Fitting a nanobody to a Micrococcales acetyltransferase

The site on this Micrococcales acetyltransferase asks a binder to handle several kinds of chemistry at once. A helix presents an aspartate, a histidine and a threonine right beside methionine and alanines, while a nearby loop mixes charged, polar and nonpolar residues. A binder must cover the greasy surfaces while compensating the polar groups for any water it displaces.

Target sequence: MSDDLQIRALHDEGEYPQLMRVWRSAVDATHDFLTEQHRAEIEQNLSDVYLPAVKVVVAERRGRLIGFAGTDSKKLEMLFVDAEYRGGGIGSTLLDHVMAAHGVTSVDVNAHNEQAVGFYRRAGFTVTGRSATDDDGRPYPLLHMTVEKQSRPPTDPSNRGSDLDRPAGASQETR

Starting nanobody sequence: EVQLVESGGGLVQAGGSLRLSCVASGIILRGKAMAWYRQPPGNERDWVATINGGVTTYADSVKGRFTVSRDNAKNTLYLQMNSLEPEDTATYYCWDVRRQIWGQGTLVTVSS

This is the structural model for those sequences.
């Protein structure tokens, strides 16, 4: 079907070239705060270092990957949409999926990227901290943004060894 | 205030079917990102399915057996569960993704 957007996990590393194309499309379409040298360094490490370090979800339409999100635990590490498909809600759909399926509650955003900050604010994230450098120590200031839980705490689906909501022997509570 | 109320749980034999409902008040569900979670006895809550506009996604363990849908006129989210297995026994919750609001839960017990 021509407008069927599908959200799914990445199949395997064989799909990395498509993710790199989506990344390059997204980055080339913005007035990028990164120098060309820094973009080349990121691109060179994308398949070998950055993508293997995250859980990847892709947006697919008509057999073509047009967006992806990468998460580590409850943190959104990457969110990119092919520039040709921007404005169609694909970024929001990816974000909502990883918030639900991966339990994402935080993201770090370059403080100068006003469009991204606005995107996450509209999704309910608020600034809760700030760093003067990025995770690699480069002088790119970051805003730490989080979303707060609103009702009964859910069981946290994190696999970080959290013991929240692990009752001893409770599997027979109601049989 | 926003409230989500699940219903339709109960005891069912393996291989059977149930349809869960989640009725929303204080919010209009049309177009919202909504999800179903479940918490098996003695375990953490697991994501089951998400619906966002016309896009649905499913955990691998339920893919092909469960269908999430919504009826905008009734402001209700549904989870159709077919081919139920004992491992599907859990309390099921609906959840508003953006507001981070949980429903009250409805218990499903699948007997072997």
């Amino acid at each position: 079907m021509s407008d069927d957007l599908q959200i799914r996990a990445l199949h395997d590393e064989g799909e990395y070239p498509q993710l790199m194309r989506v990344w390059r499309s997204a980055v080339d379409a913005t007035h990028d705060f990164l120098t060309e040298q820094h973009r080349a360094e990121i691109e060179q490490n994308l398949s070998d270092v950055y993508l293997p370090a995250v859980k990847v979800v892709v947006a697919e339409r008509r057999g073509r990957l047009i967006g992806f999100a990468g998460t580590d635990s409850k943190k959104l590490e990457m969110l990119f949409v092919d520039a040709e498909y921007r404005g169609g809600g694909i970024g929001s759909t990816l974000l909502d999926h990883v918030m639900a399926a991966h339990g994402v509650t935080s993201v770090d955003v370059n403080a100068h990227n006003e469009q991204a900050v606005g995107f996450y604010r509209r999704a309910g994230f608020t600034v809760t901290g700030r760093s003067a450098t990025d995770d690699d120590g480069r002088p790119y200031p970051l805003l730490h943004m989080t979303v707060e839980k609103q009702s009964r705490p859910p069981t946290d689906p994190s696999n970080r060894g959290s013991d929240l909501d692990r009752p001893a022997g409770a599997s027979q509570e109601t049989r | 205030e926003v409230q989500l109320v699940e219903s339709g749980g109960g005891l069912v034999q393996a291989g059977g079917s149930l349809r869960l409902s989640c009725v929303a008040s204080g919010i209009i569900l049309r177009g919202k990102a909504m999800a179903w979670y479940r918490q098996p006895p003695g375990n953490e809550r697991d994501w089951v399915a998400t619906i966002n506009g016309g896009v649905t996604t499913y955990a691998d363990s339920v893919k092909g057996r469960f269908t999430v849908s919504r009826d905008n006129a009734k402001n209700t989210l549904y989870l159709q569960m077919n081919s139920l297995e004992p491992e599907d026994t859990a309390t099921y919750y609906c959840w508003d993704v953006r507001r981070q609001i949980w429903g009250q839960g409805t218990l499903v017990t699948v007997s072997s």

All structures here are computed, as is every verdict on whether a change improves, impairs or maintains binding; nothing is measured. Residues are numbered sequentially along each chain, without an antibody numbering scheme.

In the starting model, the nanobody's A33, N52, V97 and R98 gather around target D96. Its framework residues Y37 and W47 meet the same helix around target A100, its V55 and T57 reach target L5 and I7, and the end of CDR3 lies along the target loop that runs from V147. Each variant is made from the running best, initially this starting design, and compared with it.

Variant 1. Together, V55T in CDR2 and I101K in CDR3 give a large predicted loss. Beforehand, binder V55 rests against target L5 and T93, and binder I101 against target Q150. The variant cannot be placed reliably on the target, so its new contacts are unknown. Both changes make a nonpolar side chain more polar, which may spoil the packing, but neither can be singled out.

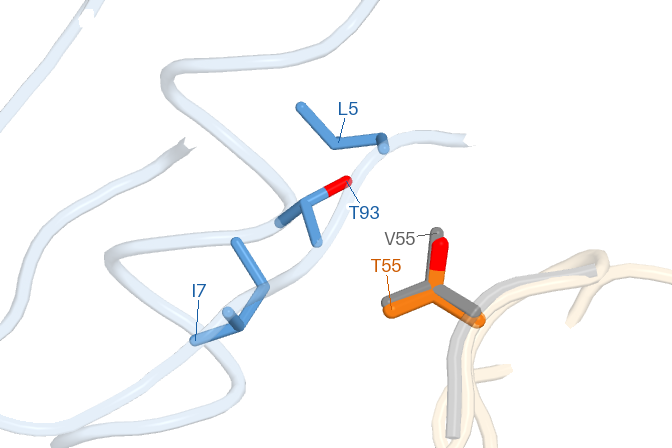
V55T beside target L5, I7 and T93, with the old side chain in gray, the new one in orange and target residues in blue. Here and below, any dashes link polar atoms that lie close in one sampled model; the description keeps to bonds found in a majority of the models.

Variant 2. T57S in CDR2 is predicted to be tolerated, with binding about unchanged. Binder T57 lies against target I7 and H97 and hydrogen-bonds to the histidine. Serine, which has the hydroxyl but no methyl group, keeps that bond in a shifted pose and gives up the packing. This suggests that the methyl is dispensable here. With no gain, the change is not carried forward.

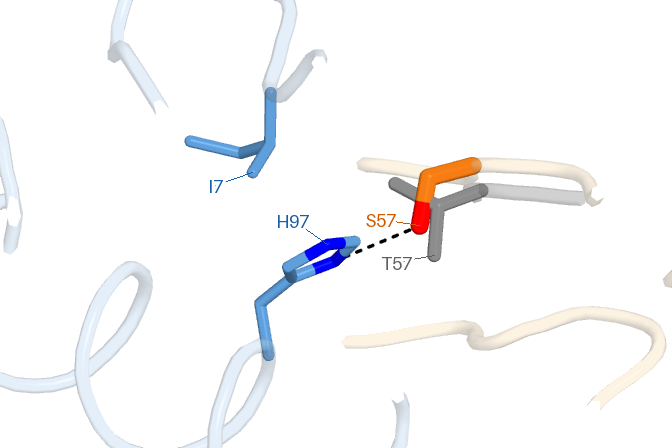
T57S with target I7 and H97.

Variant 3. The calculation disfavors R99Y in CDR3. Binder R99 only grazes target Q150, and the tyrosine variant has no dependable pose. So faint a contact does not explain the loss, although trading a flexible cation for an aromatic ring could affect the loop's shape or its electrostatics. The starting design remains the running best.

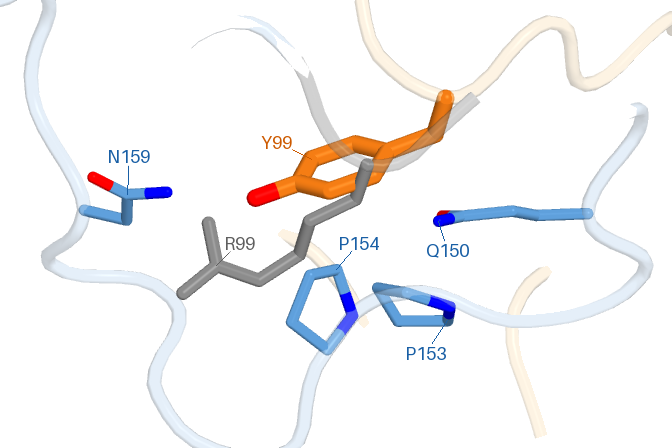
R99Y with target Q150, P153, P154 and N159.

Variant 4. A33S in CDR1 leaves predicted binding about where it was. Binder A33 sits against target D96, and serine keeps this contact while adding a hydrogen bond to it. As the pose shifts, binder N52 gains a hydrogen bond to target T93, but binder W102 loses its backbone bond to target S151. These effects may cancel, showing why a new hydrogen bond must be weighed against the whole interface. Alanine stays.

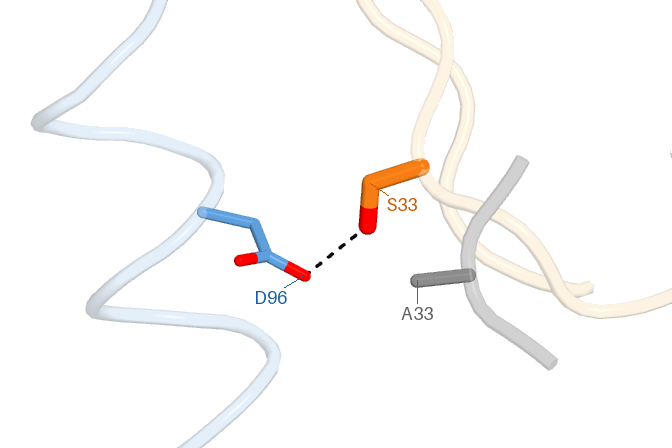
A33S next to target D96.

Variant 5. Q100R in CDR3 is predicted to strengthen binding. Binder Q100 contacts target V147 and K149, whereas arginine keeps the V147 contact and hydrogen-bonds to the backbone of target E148. Its long side chain, tipped with hydrogen-bond donors, plausibly suits an exposed loop backbone. The pose also moves: binder V55 trades target T93 for I7, binder V97 leaves target M99, and binder W102 loses its bond to target S151. The new hydrogen bond may therefore be only part of the explanation. This variant becomes the running best.

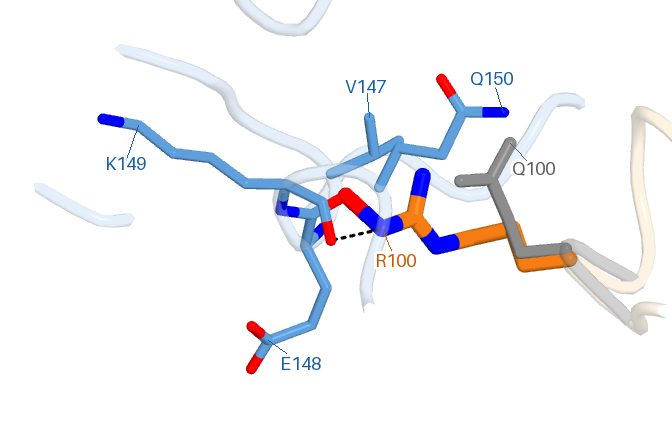
Q100R with target V147, E148, K149 and Q150, the old binder laid onto the new pose.

Variant 6. Combining T57N in CDR2 with R100G in CDR3 is predicted to be severely damaging. In the running best, binder T57 engages target I7 and H97, and binder R100 engages target V147 and E148. No trustworthy pose emerges for the variant. Glycine has no side chain to reach the loop, and asparagine may miss the geometry of threonine's hydrogen bond, but their effects cannot be separated.

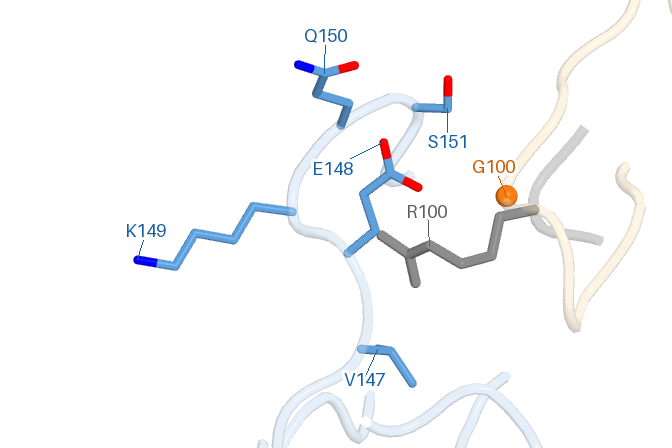
R100G beside the target loop from V147 to S151.

Variant 7. T50A in CDR2 brings a predicted loss. Threonine and alanine alike make only glancing contact with target A100, and the shifted pose even returns binder V97 to target M99. The contacts thus leave the result unexplained. Perhaps the branched threonine helps support neighboring binder side chains. T50 is retained.

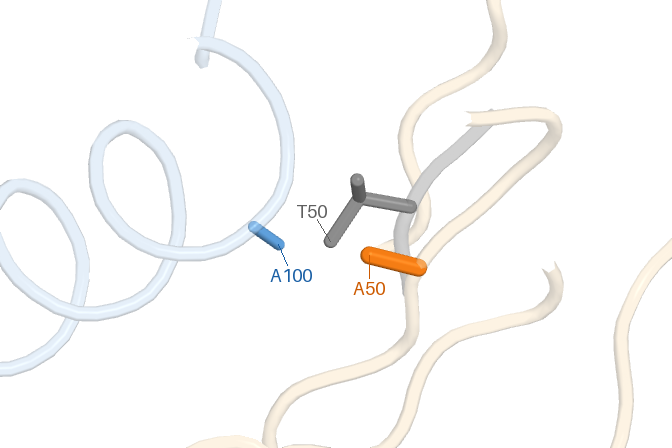
T50A near target A100.

Variant 8. The CDR3 pair W95Q and R100S is predicted to weaken binding. Binder W95, which starts out against target M99 and A100, merely brushes target Q150 in the running best, and glutamine finds no lasting contact. Serine at binder position 100 skims target E148, K149 and Q150, without arginine's hydrogen bond or its contact with target V147. Binder V97 settles onto target M99 and A100 as the pose moves, apparently without making up the difference. Either change could be responsible, and neither is kept.

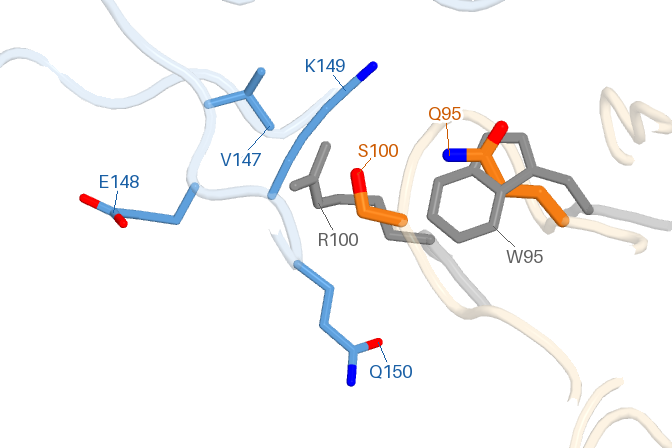
R100S and W95Q with target V147, E148, K149 and Q150.

Variant 9. A large predicted loss follows T57S in CDR2 with R98K in CDR3. Binder T57 previously meets target I7 and H97, while binder R98 forms a salt bridge with target D96 and lies against both it and A123. The variant's placement is too uncertain to read. Since T57S alone is tolerated in the starting design, suspicion falls on R98K. Lysine preserves the charge but lacks the reach and flat guanidinium group that let arginine pair so well with a carboxylate.

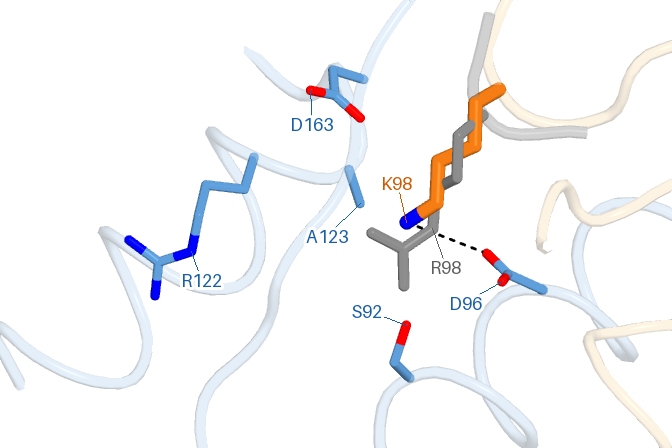
R98K with target S92, D96, R122 and A123.

Variant 10. R98T, alone in CDR3, is strongly disfavored by the calculation. The arginine that bridges to target D96 and reaches target A123 gives way to a short, neutral side chain, and no reliable binding arrangement is found. This variant isolates the position and suggests that the salt bridge, with its surrounding packing, anchors the interface. R98 stays.

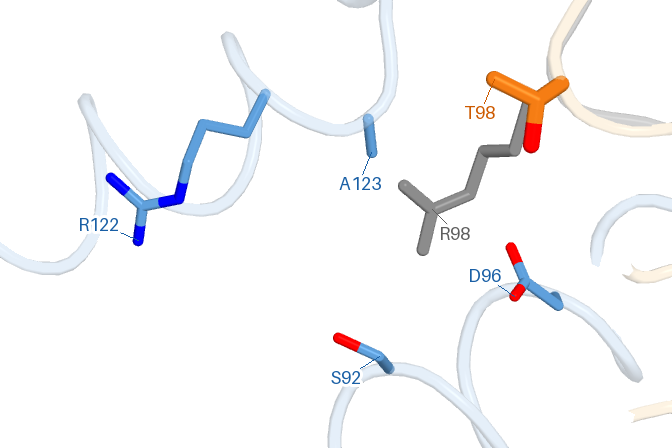
R98T laid onto the earlier design's pose, with target S92, D96, R122 and A123.

Variant 11. N52D in CDR2 is predicted to weaken binding greatly. Binder N52 hydrogen-bonds to target D96, while the variant yields no credible pose. Aspartate has nearly the same shape as asparagine, but it replaces the donating amide with a negative charge. Losing the bond and facing another carboxylate is a likely cause of the loss. The running best still carries only Q100R.

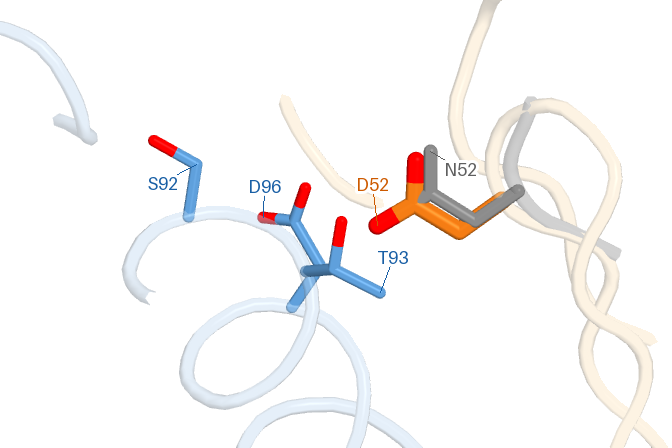
N52D laid onto the earlier design's pose, with target S92, T93 and D96.

Variant 12. G54D in CDR2 produces a large predicted gain. Neither glycine nor aspartate holds a persistent contact with the target, so direct contacts do not account for it. The pose does shift. Replacing flexible glycine might restrict the loop to a useful shape, or the charge might act at a distance, but both ideas are conjecture. G54D joins Q100R in the running best.

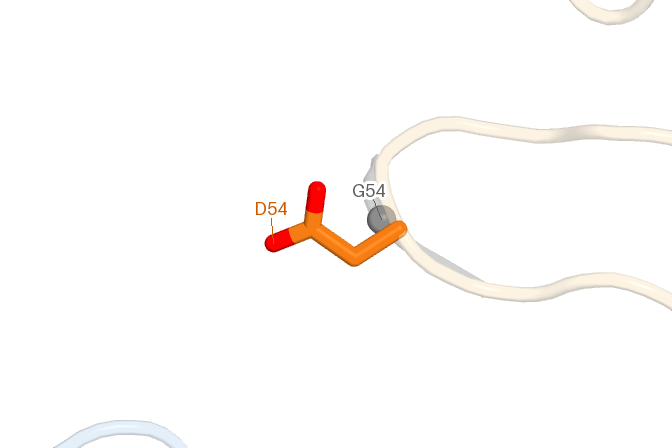
G54D, with no target residue close enough to be drawn.

Variant 13. R98T with I101T, both in CDR3, is predicted to be highly damaging. Binder R98 still pairs with target D96 in the running best, whereas binder I101 no longer has a stable target contact. The variant cannot be positioned with confidence. The earlier result for R98T alone suggests that losing arginine is enough to explain this, leaving the effect of I101T unknown. Both are dropped.

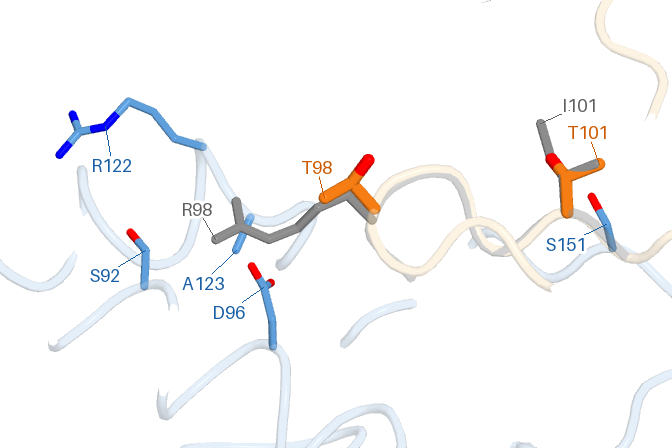
R98T and I101T laid onto the earlier design's pose, with target S92, D96, R122, A123 and S151.

Variant 14. The calculation heavily disfavors V55F in CDR2. Binder V55 now nestles among target L5, I7 and T93. Phenylalanine keeps L5 and T93 but loses I7. Elsewhere, a hydrogen bond from binder W102 to the backbone of target S151, present in the running best, disappears. The patch seems to suit compact valine better than a broad ring, so extra hydrophobic bulk need not improve the fit. Valine is retained.

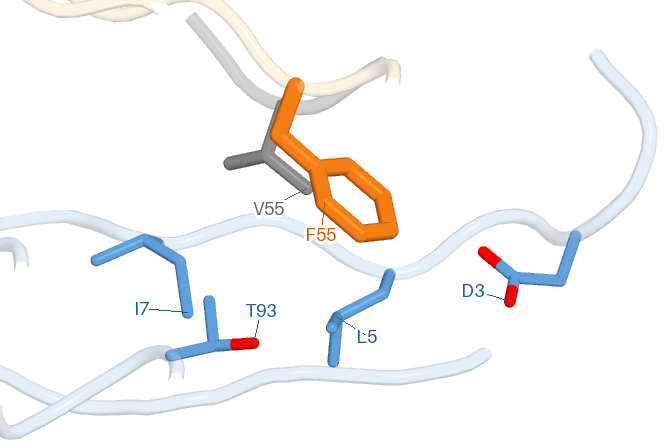
V55F with target D3, L5, I7 and T93.

Variant 15. N52S in CDR2 together with the reversion R100Q in CDR3 is predicted to be advantageous. Binder S52 keeps asparagine's hydrogen bond to target D96 and adds close contact with target T93 and D96. Binder R100 has by now lost its bond to target E148, and glutamine preserves the remaining contact with target V147. In the shifted pose, binder T50 meets target A100 and binder W95 meets target M99. Binder R98 loses its packing against target D96 but keeps the salt bridge, and binder W102 loses its bond to target S151. A smaller donor at position 52 may let the helix sit more snugly, though neither change is tested alone in this background. Both are carried forward.

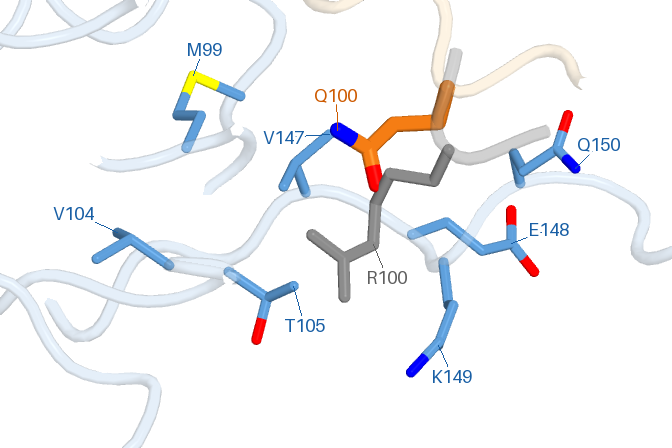
R100Q with target M99, T105, V147, E148, K149 and Q150.

This last variant is the best overall. It differs from the start by N52S and G54D, with a large predicted gain and a confidently modelled interface.

Final nanobody sequence: EVQLVESGGGLVQAGGSLRLSCVASGIILRGKAMAWYRQPPGNERDWVATISGDVTTYADSVKGRFTVSRDNAKNTLYLQMNSLEPEDTATYYCWDVRRQIWGQGTLVTVSS

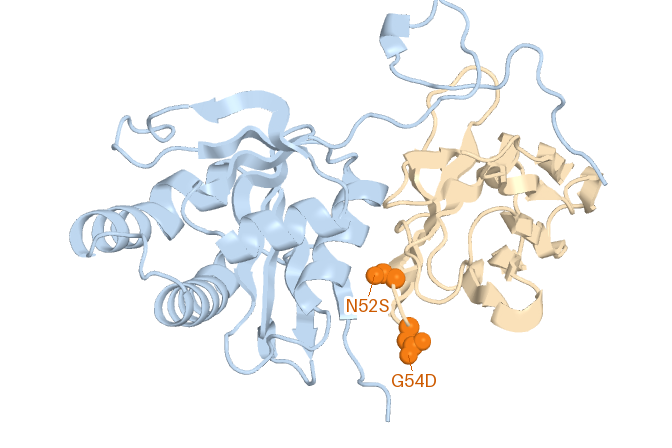
The whole final complex, with the target in pale blue, the binder in pale orange and the side chains changed by N52S and G54D as orange spheres.

The predictions favor a binder organized around target D96, with arginine at binder position 98 for the salt bridge and a small, neutral hydrogen-bond donor at 52. They favor compact valine at 55 against target L5 and T93, and accept either threonine or serine at 57 to bond with target H97. In the final model, binder Y37, W47, T50, W95 and V97 cover the helix around target M99 and A100, although only T50 among these is tested alone. Glutamine or arginine at binder position 100 maintains contact with target V147, and aspartate at 54 is strongly favored over glycine despite having no steady partner.

The calculations argue against replacing binder R98, probably even with lysine, and against an acid at 52, a bulky ring at 55, alanine at 50 or tyrosine at 99. Very short side chains at 100 and threonine at 55 also accompany predicted losses, but only in paired changes, so those warnings are less certain.